User: The target is a bacterial protein containing a DUF4255 domain. Where does my 66-residue minibinder sit on it?

Target sequence: MTPLQLLDALEAFVKQETKDILLPVRVDRKSGENKERAAEVYKMRLPNKTAQTERVPYLLLQYIKSTDTQEQGQDPESECAVRIVAATYSEDESEGAMCVLNLLTRIRVALLKDGVVGGQFVLKSPLEMIVYPDSTAPYYLGEMMTKWAMPIIESEVQQIWQ

Starting binder: NDDDYKVKEIEIDLSDIKDPKERKKRAKELKKEGEELKKKNPEIVDVELMQIGKFTFVMDIYIDKN

Here is the predicted structure of the unmutated complex.
Amino acid sequence: MTPLQLLDALEAFVKQETKDILLPVRVDRKSGENKERAAEVYKMRLPNKTAQTERVPYLLLQYIKSTDTQEQGQDPESECAVRIVAATYSEDESEGAMCVLNLLTRIRVALLKDGVVGGQFVLKSPLEMIVYPDSTAPYYLGEMMTKWAMPIIESEVQQIWQ
Amino acid sequence: NDDDYKVKEIEIDLSDIKDPKERKKRAKELKKEGEELKKKNPEIVDVELMQIGKFTFVMDIYIDKN
Repeated sequence: MTPLQLLDALEAFVKQETKDILLPVRVDRKSGENKERAAEVYKMRLPNKTAQTERVPYLLLQYIKSTDTQEQGQDPESECAVRIVAATYSEDESEGAMCVLNLLTRIRVALLKDGVVGGQFVLKSPLEMIVYPDSTAPYYLGEMMTKWAMPIIESEVQQIWQ
Repeated sequence: NDDDYKVKEIEIDLSDIKDPKERKKRAKELKKEGEELKKKNPEIVDVELMQIGKFTFVMDIYIDKN
């Protein structure tokens, strides 16, 4: 439940922060039509590929893991890790890598400024970002690894970790 | 003027290649293999290789329905 709420909150946050960044879409194979759009935001997995679907540019939010801990005599802690994968298209090799970097940097800056998404999920350190060095033209990818302090799950059995 | 192609997507995991330079080299080889597949199969309209994760690529094969 809580990781799903985090994903939904992060989806909304990422959409809002990147909606003004228009990115190239691969030219239609038949028409040759140039177009641009904001990155589409997906959760967990990319949609199935069809002949009519150009999935790139996208931001993919992937739940990685949850960790619940409680040291003896301390409040419980709950953490959730979510990866943000960014993908862009460009026929110019240097522009494509810069577009991925710019897209991820916009999200990085917004996350560091706000520190909270959905009014309750608090960003934890470290925040790590990388552009994949093995990307090949015309597709360029990178990721951001994010970690979140989750609201404490109130339980009648608070000392199960003793 | 039918836009209907059949698309087959093959996932390719390169996690066994630890060196990013060697992964990029392998990705370039895969692109070349896709071009050869297109040359040898007239029903194949296009082949694209796309990275979708740190170690994961997909090859999208566009096949003419007729």

Model: The site spans a basic patch around target Arg26 and Arg29, the stretch from Lys49 to Tyr58, and a loop carrying Asp134, flanked by Tyr132, Tyr139 and Leu141. The binder meets it with three strands and a helix. All structures and binding outcomes here are computational estimates, and none has been measured. Each step is compared with the template, the best design so far.

User: Would ordering Glu9→Gln with Asp60→Glu give me a better binder?

Model: No, a worse one is predicted. Binder Glu9 and Asp60 both form salt bridges with target Arg55, and Asp60 also rests against Lys49. Glutamine removes a charge and glutamate pushes the other farther out, which may disturb that pairing, but the variant has no reliable placement.

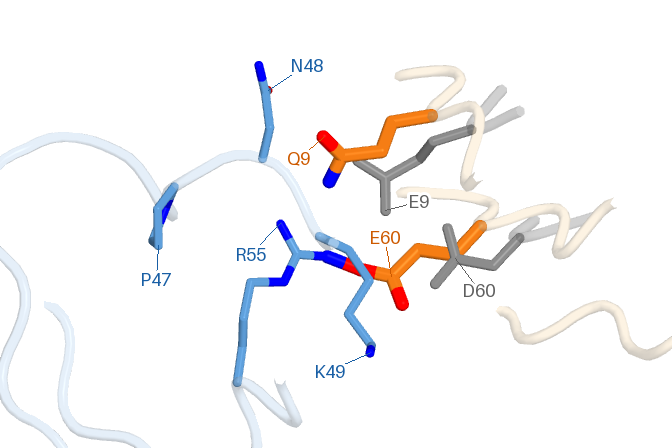
Glu9→Gln and Asp60→Glu near target Lys49 and Arg55, with old side chains gray, new ones orange and target residues blue. These views use one predicted model apiece and draw its polar contacts as dashes; some don't hold up in repeat predictions, and the text doesn't count them.

User: If we swap in Lys24→Glu, does the binder hold on any differently?

Model: Yes, it is predicted to hold on better. Either side chain lies against target Asp134. Binder Gln51 gains a hydrogen bond to the backbone of target Ser135, while binder Pro20 slips off Pro133. The contacts do not readily explain why an acid beside another acid helps. Glu24 enters the template.

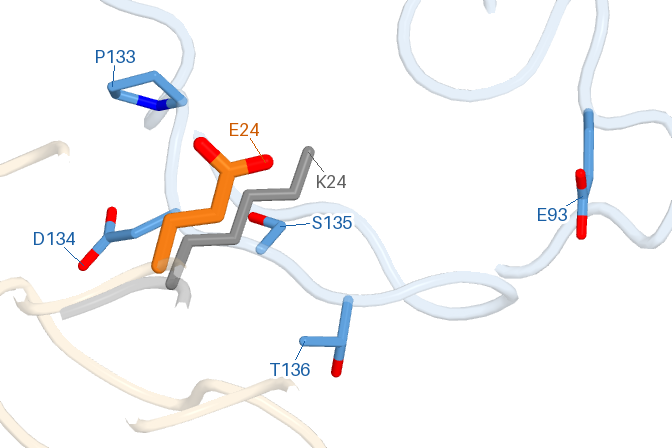
Lys24→Glu beside target Pro133, Asp134, Ser135 and Thr136.

User: Is Tyr5→His with Asp60→Glu predicted to be the better binder?

Model: No, predicted far worse. In the template, binder Tyr5 leans on target Lys30 and binder Asp60 pairs with Arg55. A smaller ring and a longer acid could each fit less well, but the new contacts are uncertain and the effects cannot be separated.

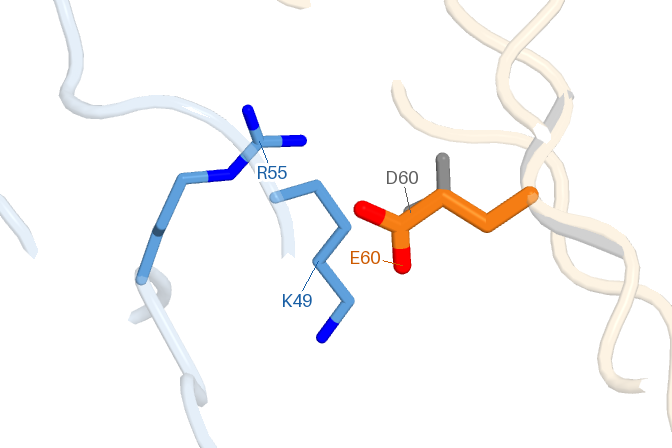
Asp60→Glu near target Lys49 and Arg55, with the variant laid onto the template's pose.

User: Would Glu9→Gln, Glu24→Lys and Gln51→Leu improve on what I have?

Model: No, a far worse binder is expected, with no dependable pose. The mutations neutralize the binder's Glu9, a partner of target Arg55, and undo the earlier gain beside Asp134. Leucine might still touch target Tyr132 and Leu141, but it lacks the amide that lets glutamine hydrogen-bond to Ser135. Any of these could contribute.

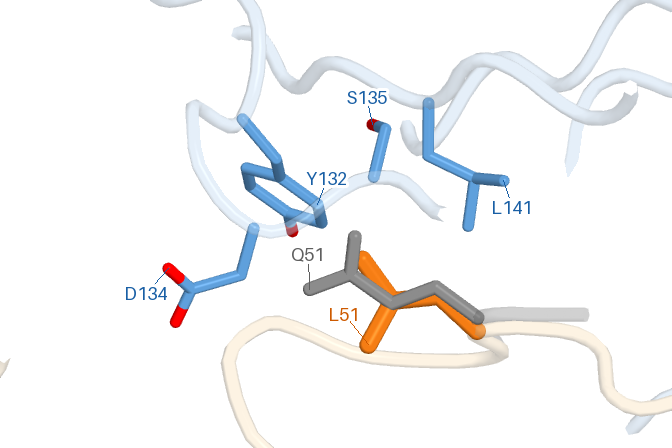
Gln51→Leu among target Tyr132, Asp134, Ser135 and Leu141.

User: Does the hold change with Glu9→Lys, Pro20→Leu and Met50→Ser?

Model: Yes, the predicted hold is much weaker. Lysine puts a positive charge where the binder faces target Arg55, and serine is probably too short to replace Met50 against target Tyr139. Binder Pro20 only grazes the site. These are inferences from the template, since the variant's position is unresolved.

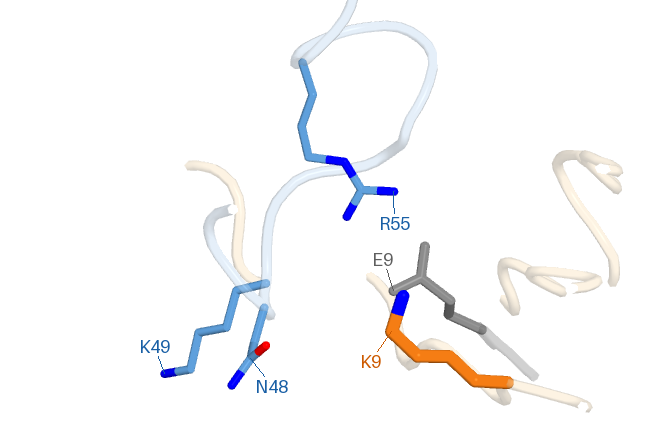
Glu9→Lys near target Asn48, Lys49 and Arg55.

User: Is the variant with Gln51→Pro, Gly53→Ser and Phe57→Arg the better binder?

Model: Yes, predicted better, and all three join the template. Binder Phe57 hardly reaches target Asp134, whereas arginine makes a salt bridge with it. Pro51 trades glutamine's hydrogen bonds for packing against target Ser135, Tyr139 and Leu141, and Ser53 only brushes the surface.

The pose also shifts: binder Glu9 leaves target Arg55 for the backbone of Gln52, and binder Glu48 and Met50 reach Thr53 and Gln52, respectively. The new charge pair is a plausible contributor, though no mutation is isolated.

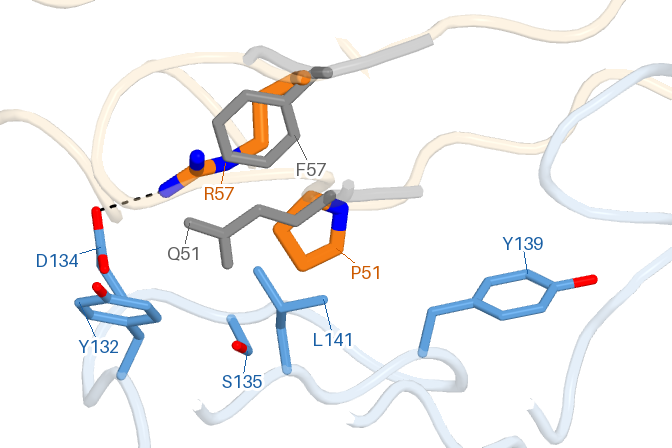
Gln51→Pro and Phe57→Arg near target Asp134, Ser135, Tyr139 and Leu141.

User: Would ordering Glu9→Asp, Glu48→Thr and Lys54→Ile get me a better binder?

Model: No, the prediction is far worse and offers no trustworthy pose. Binder Glu48 pairs with target Arg26 and lies along Thr53 and Tyr139, a role that short, neutral threonine is unlikely to fill. Aspartate may also fall short of the target's Gln52 backbone, and branched isoleucine may fit Tyr132 less well than flexible lysine.

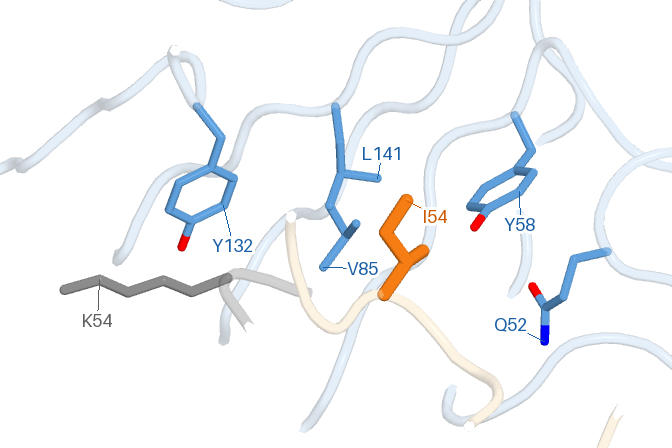
Lys54→Ile near target Tyr132 and Leu141, with the variant laid onto the template's pose.

User: If we swap in Tyr62→Phe, is the grip any different?

Model: Yes, it is predicted to loosen. Binder Tyr62 hydrogen-bonds to target Thr53 and touches Arg29 and Glu54. Without the hydroxyl, the ring settles on target Ala51, and binder Asp46 loses its salt bridge with Arg26. The hydroxyl seems to help position this edge of the sheet, so tyrosine stays.

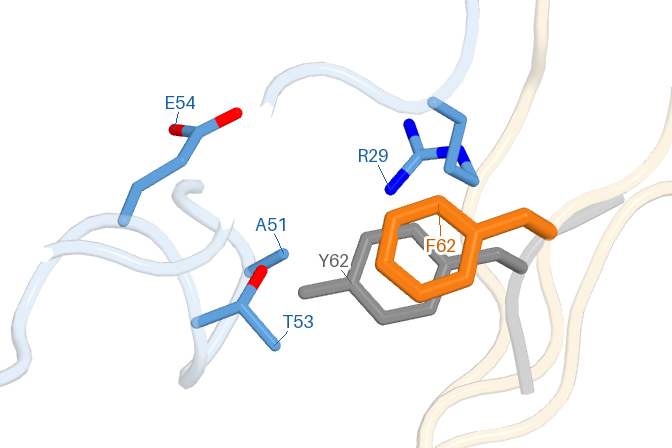
Tyr62→Phe near target Arg29, Ala51, Thr53 and Glu54.

User: Is Glu24→Lys with Pro51→Leu predicted to bind better?

Model: Yes, predicted better, and both are carried forward. Where proline meets target Ser135, Tyr139 and Leu141, leucine meets Tyr132, Asp134 and Leu141, plausibly filling this partly hydrophobic patch better. The restored Lys24 touches target Thr136 as well as Asp134, and binder Glu48 gains a hydrogen bond to Tyr139.

Lys24 and Leu51 also appear in an earlier, far worse variant that carries Gln9 and lacks Ser53 and Arg57, so the surrounding sequence appears to matter.

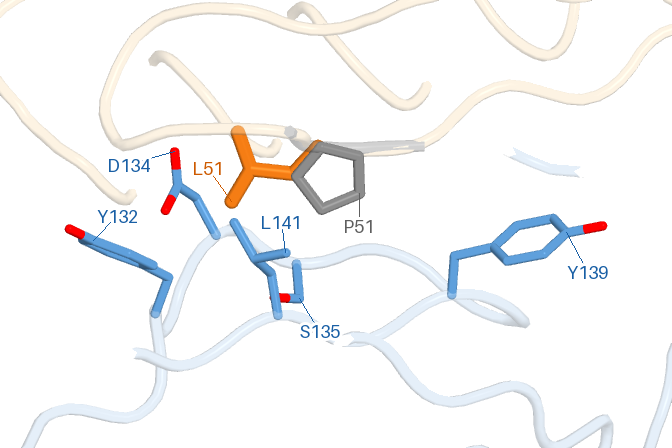
Pro51→Leu among target Tyr132, Asp134, Tyr139 and Leu141.

User: Would Lys28→Glu with Asp60→Glu give me a better binder?

Model: No, an equivalent one is predicted, and the template stands. Binder Glu60 keeps aspartate's hydrogen bonds to target Thr53 and to the backbone of Gln52 and Thr53. Position 28, previously without a lasting contact, now touches target Thr136, while binder Lys24 lets go of it.

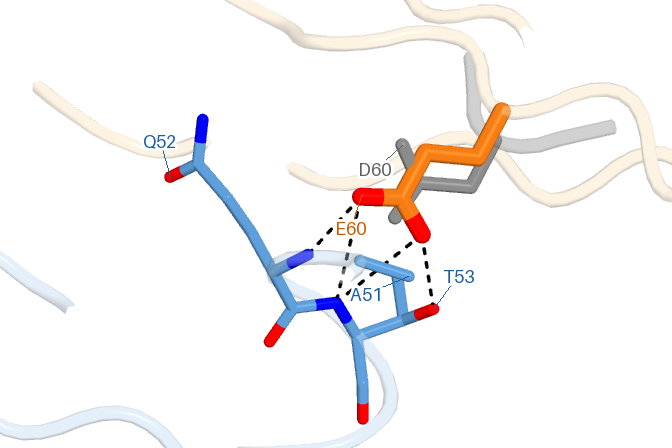
Asp60→Glu beside target Ala51, Gln52 and Thr53.

User: With Asp60→Glu alone, does the binder hold on differently?

Model: Yes, it loses much of its predicted hold. The longer acid abandons the hydrogen bonds at target Gln52 and Thr53, instead touching Lys49 and pairing with Arg55. Binder Glu48 and Met50 lose contact with Thr53 and Gln52 too. Aspartate's short reach probably suits the start of this target helix. Glu28 apparently offsets the cost in the previous step, though how is unclear.

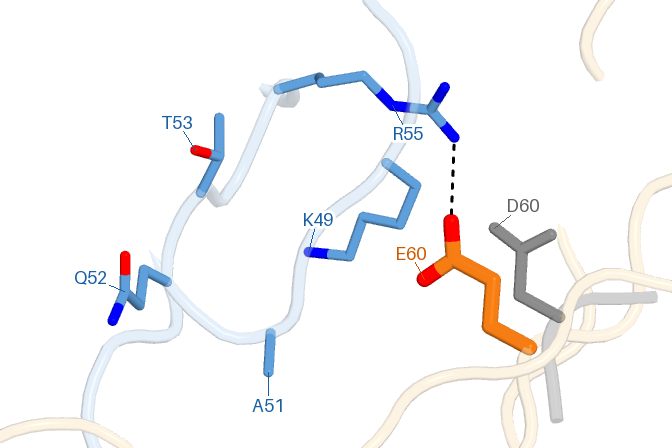
Asp60→Glu among target Lys49, Gln52, Thr53 and Arg55.

User: Is Glu9→Gln by itself the better binder here?

Model: No, predicted worse. Binder Glu9 rests on target Ala51 and hydrogen-bonds to the Gln52 backbone, whereas glutamine only skims that stretch. Binder Met50 also loses target Tyr58. As the two side chains are similar in size, the charge probably matters: carboxylates are good partners for exposed backbone NH groups where a helix begins.

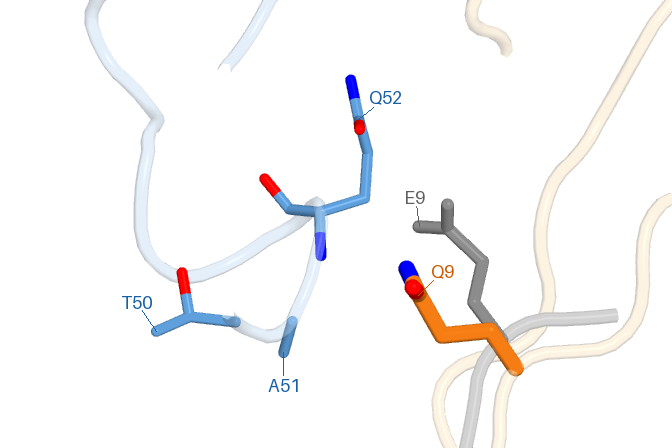
Glu9→Gln beside target Thr50, Ala51 and Gln52.

User: Would ordering Asn1→Ser be an improvement?

Model: No, expect an equivalent binder. Neither residue at the binder's tip makes a persistent contact with the target, and the template keeps asparagine.

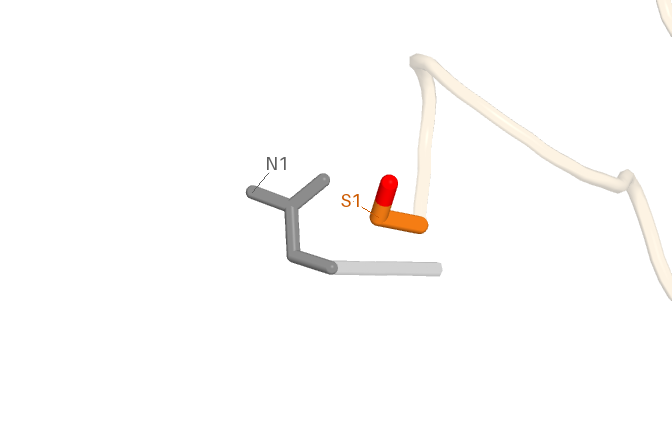
Asn1→Ser, with the old binder laid onto the new pose and no target residue close enough to draw.

User: If we swap in Lys54→Arg and Asp60→Glu, does the hold change?

Model: Yes, the modelled hold weakens. Binder Arg54 stays on target Tyr132 and adds a salt bridge with Asp134, while Glu60 preserves aspartate's hydrogen bonds. However, binder Glu9, Asp46 and Met50 lose their packing against target Ala51, Arg29 and Gln52, respectively. Those losses may outweigh the added charge pair.

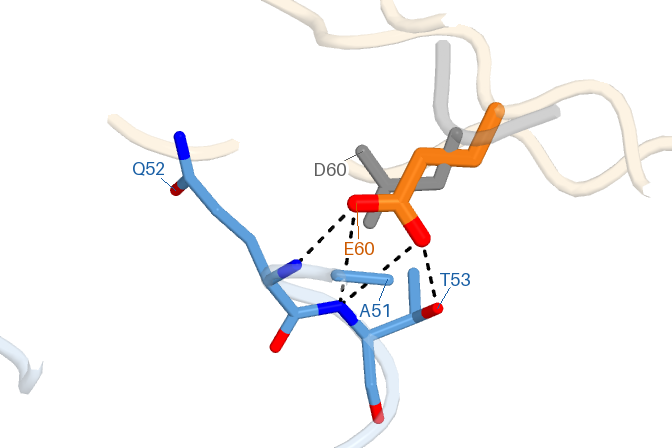
Asp60→Glu next to target Ala51, Gln52 and Thr53.

User: Is Lys28→Ser predicted to be the better binder?

Model: No, predicted comparable. Neither lysine nor serine at this position on the binder's helix engages the target steadily, which fits the lack of effect. Lys28 stays.

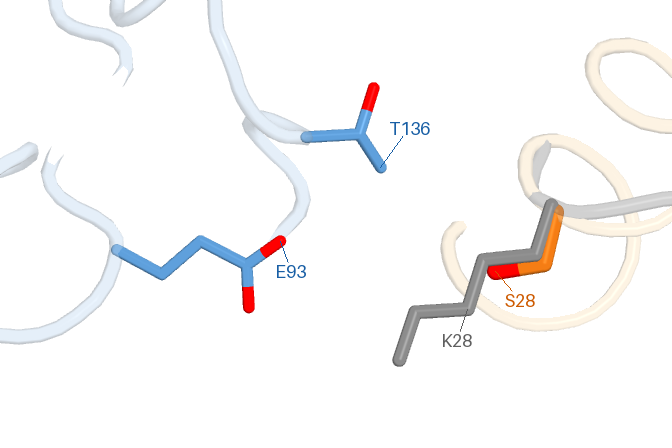
Lys28→Ser with target Glu93 and Thr136.

User: Would Asn1→Ser together with Glu9→Gln give me a better binder?

Model: No, a worse one is predicted. Binder Gln9 again gives up the bond to the target's Gln52 backbone, and Ser1 merely grazes target Lys30. Given how each mutation fares alone, glutamine is the likely cause.

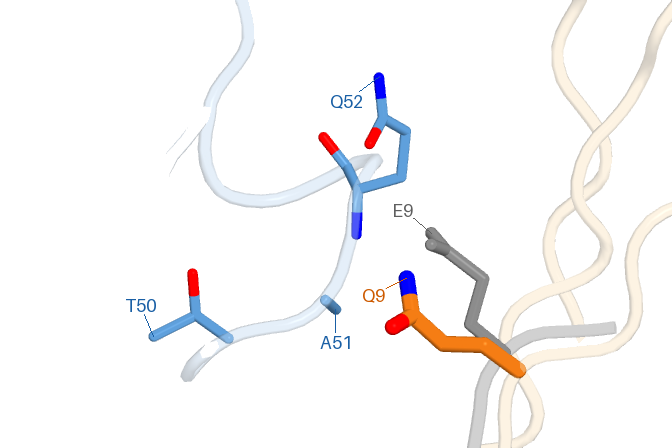
Glu9→Gln near target Thr50, Ala51 and Gln52.

User: Do Lys8→Ile, Arg57→His and Asp60→Glu alter the grip?

Model: Yes, the computed grip is weaker. Histidine, shorter and mostly neutral, loses arginine's salt bridge and backbone hydrogen bond with target Asp134. Binder Glu60 and Glu9 both turn from the target's Gln52 backbone to Arg55, while position 8 stays off the interface. Since Asp60→Glu is costly alone, histidine's share is uncertain.

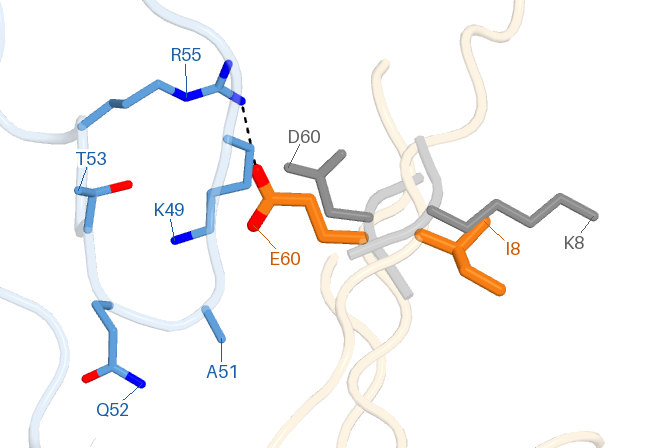
Asp60→Glu and Lys8→Ile with target Lys49, Gln52, Thr53 and Arg55.

User: Is the Ile52→Thr variant the better binder?

Model: No, predicted comparable, so isoleucine remains. Both branched side chains lie against target Gln52, whose polar character may explain why a hydroxyl is tolerated. Binder Glu9 loses its packing against Ala51 at no evident cost.

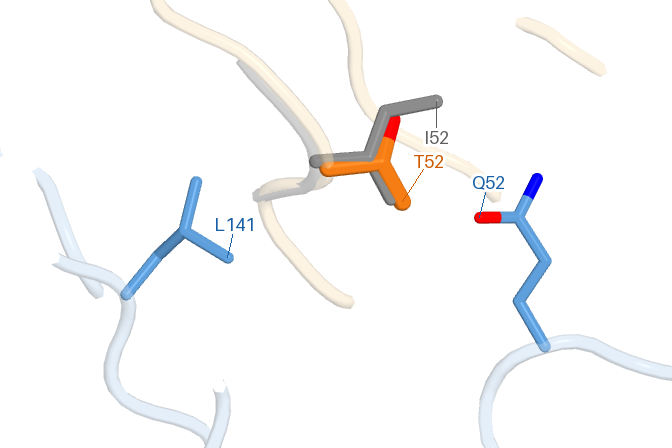
Ile52→Thr near target Gln52 and Leu141.

User: Would ordering Met50→Trp, Val58→Ser and Tyr62→Trp give me a better binder?

Model: No, a far worse one is predicted, and it cannot be placed with confidence. Binder Met50 nestles among target Gln52, Thr53, Val56, Tyr58 and Tyr139, where rigid tryptophan may not fit. Serine offers less surface than valine to target Gln52, and Trp62 lacks the hydroxyl that bonds to Thr53. Their separate effects are unknown.

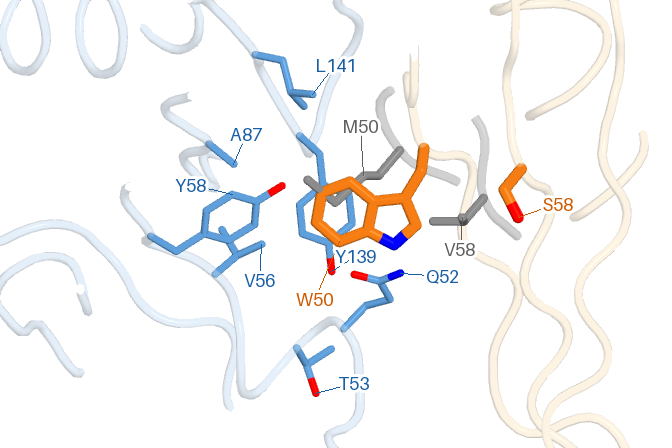
Met50→Trp and Val58→Ser among target Gln52, Thr53, Val56, Tyr58 and Tyr139.

User: Which design comes out best overall?

Model: It is the template from the Glu24→Lys and Pro51→Leu step, predicted to bind far better than the start, with a confidently modelled interface. Position 24 is back to lysine, so the net mutations are Gln51→Leu, Gly53→Ser and Phe57→Arg.

Final binder: NDDDYKVKEIEIDLSDIKDPKERKKRAKELKKEGEELKKKNPEIVDVELMLISKFTRVMDIYIDKN

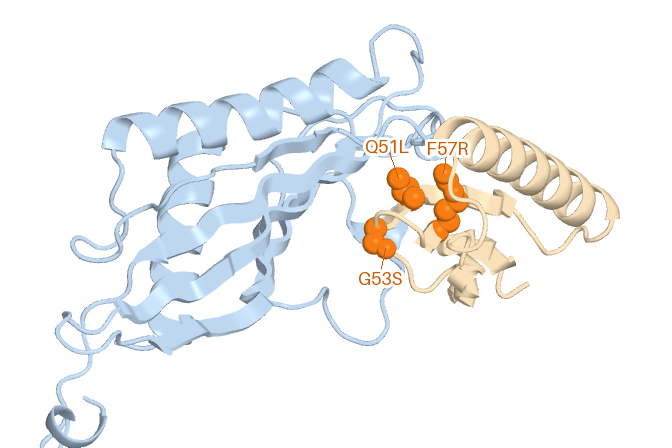
The final complex, with the target pale blue, the binder pale orange and side chains that differ from the start as orange spheres.

User: So what does this target want from a binder?

Model: The predictions favor a hydrophobic center ringed by well-placed polar groups. At the center, flexible binder Met50 fits against target Val56, Tyr58 and Tyr139, and binder Leu51 covers Tyr132 and Leu141. On the rim, binder Arg23 and Arg57 pair with target Asp134, binder Asp46 pairs with Arg26 and Arg29, and binder Glu48 bonds to Tyr139. Support for these comes from modelled contacts and combined mutations.

Single mutations make the clearest case at the target's Gln52 and Thr53, where the predictions favor a charged Glu9, a short Asp60 and the hydroxyl of Tyr62 on the binder. They argue against neutralizing position 9, lengthening position 60 or removing that hydroxyl, and less directly against a tiny or bulky residue at 50. Binder positions 1, 28 and 52 accept the small polar replacements tried, with no predicted gain.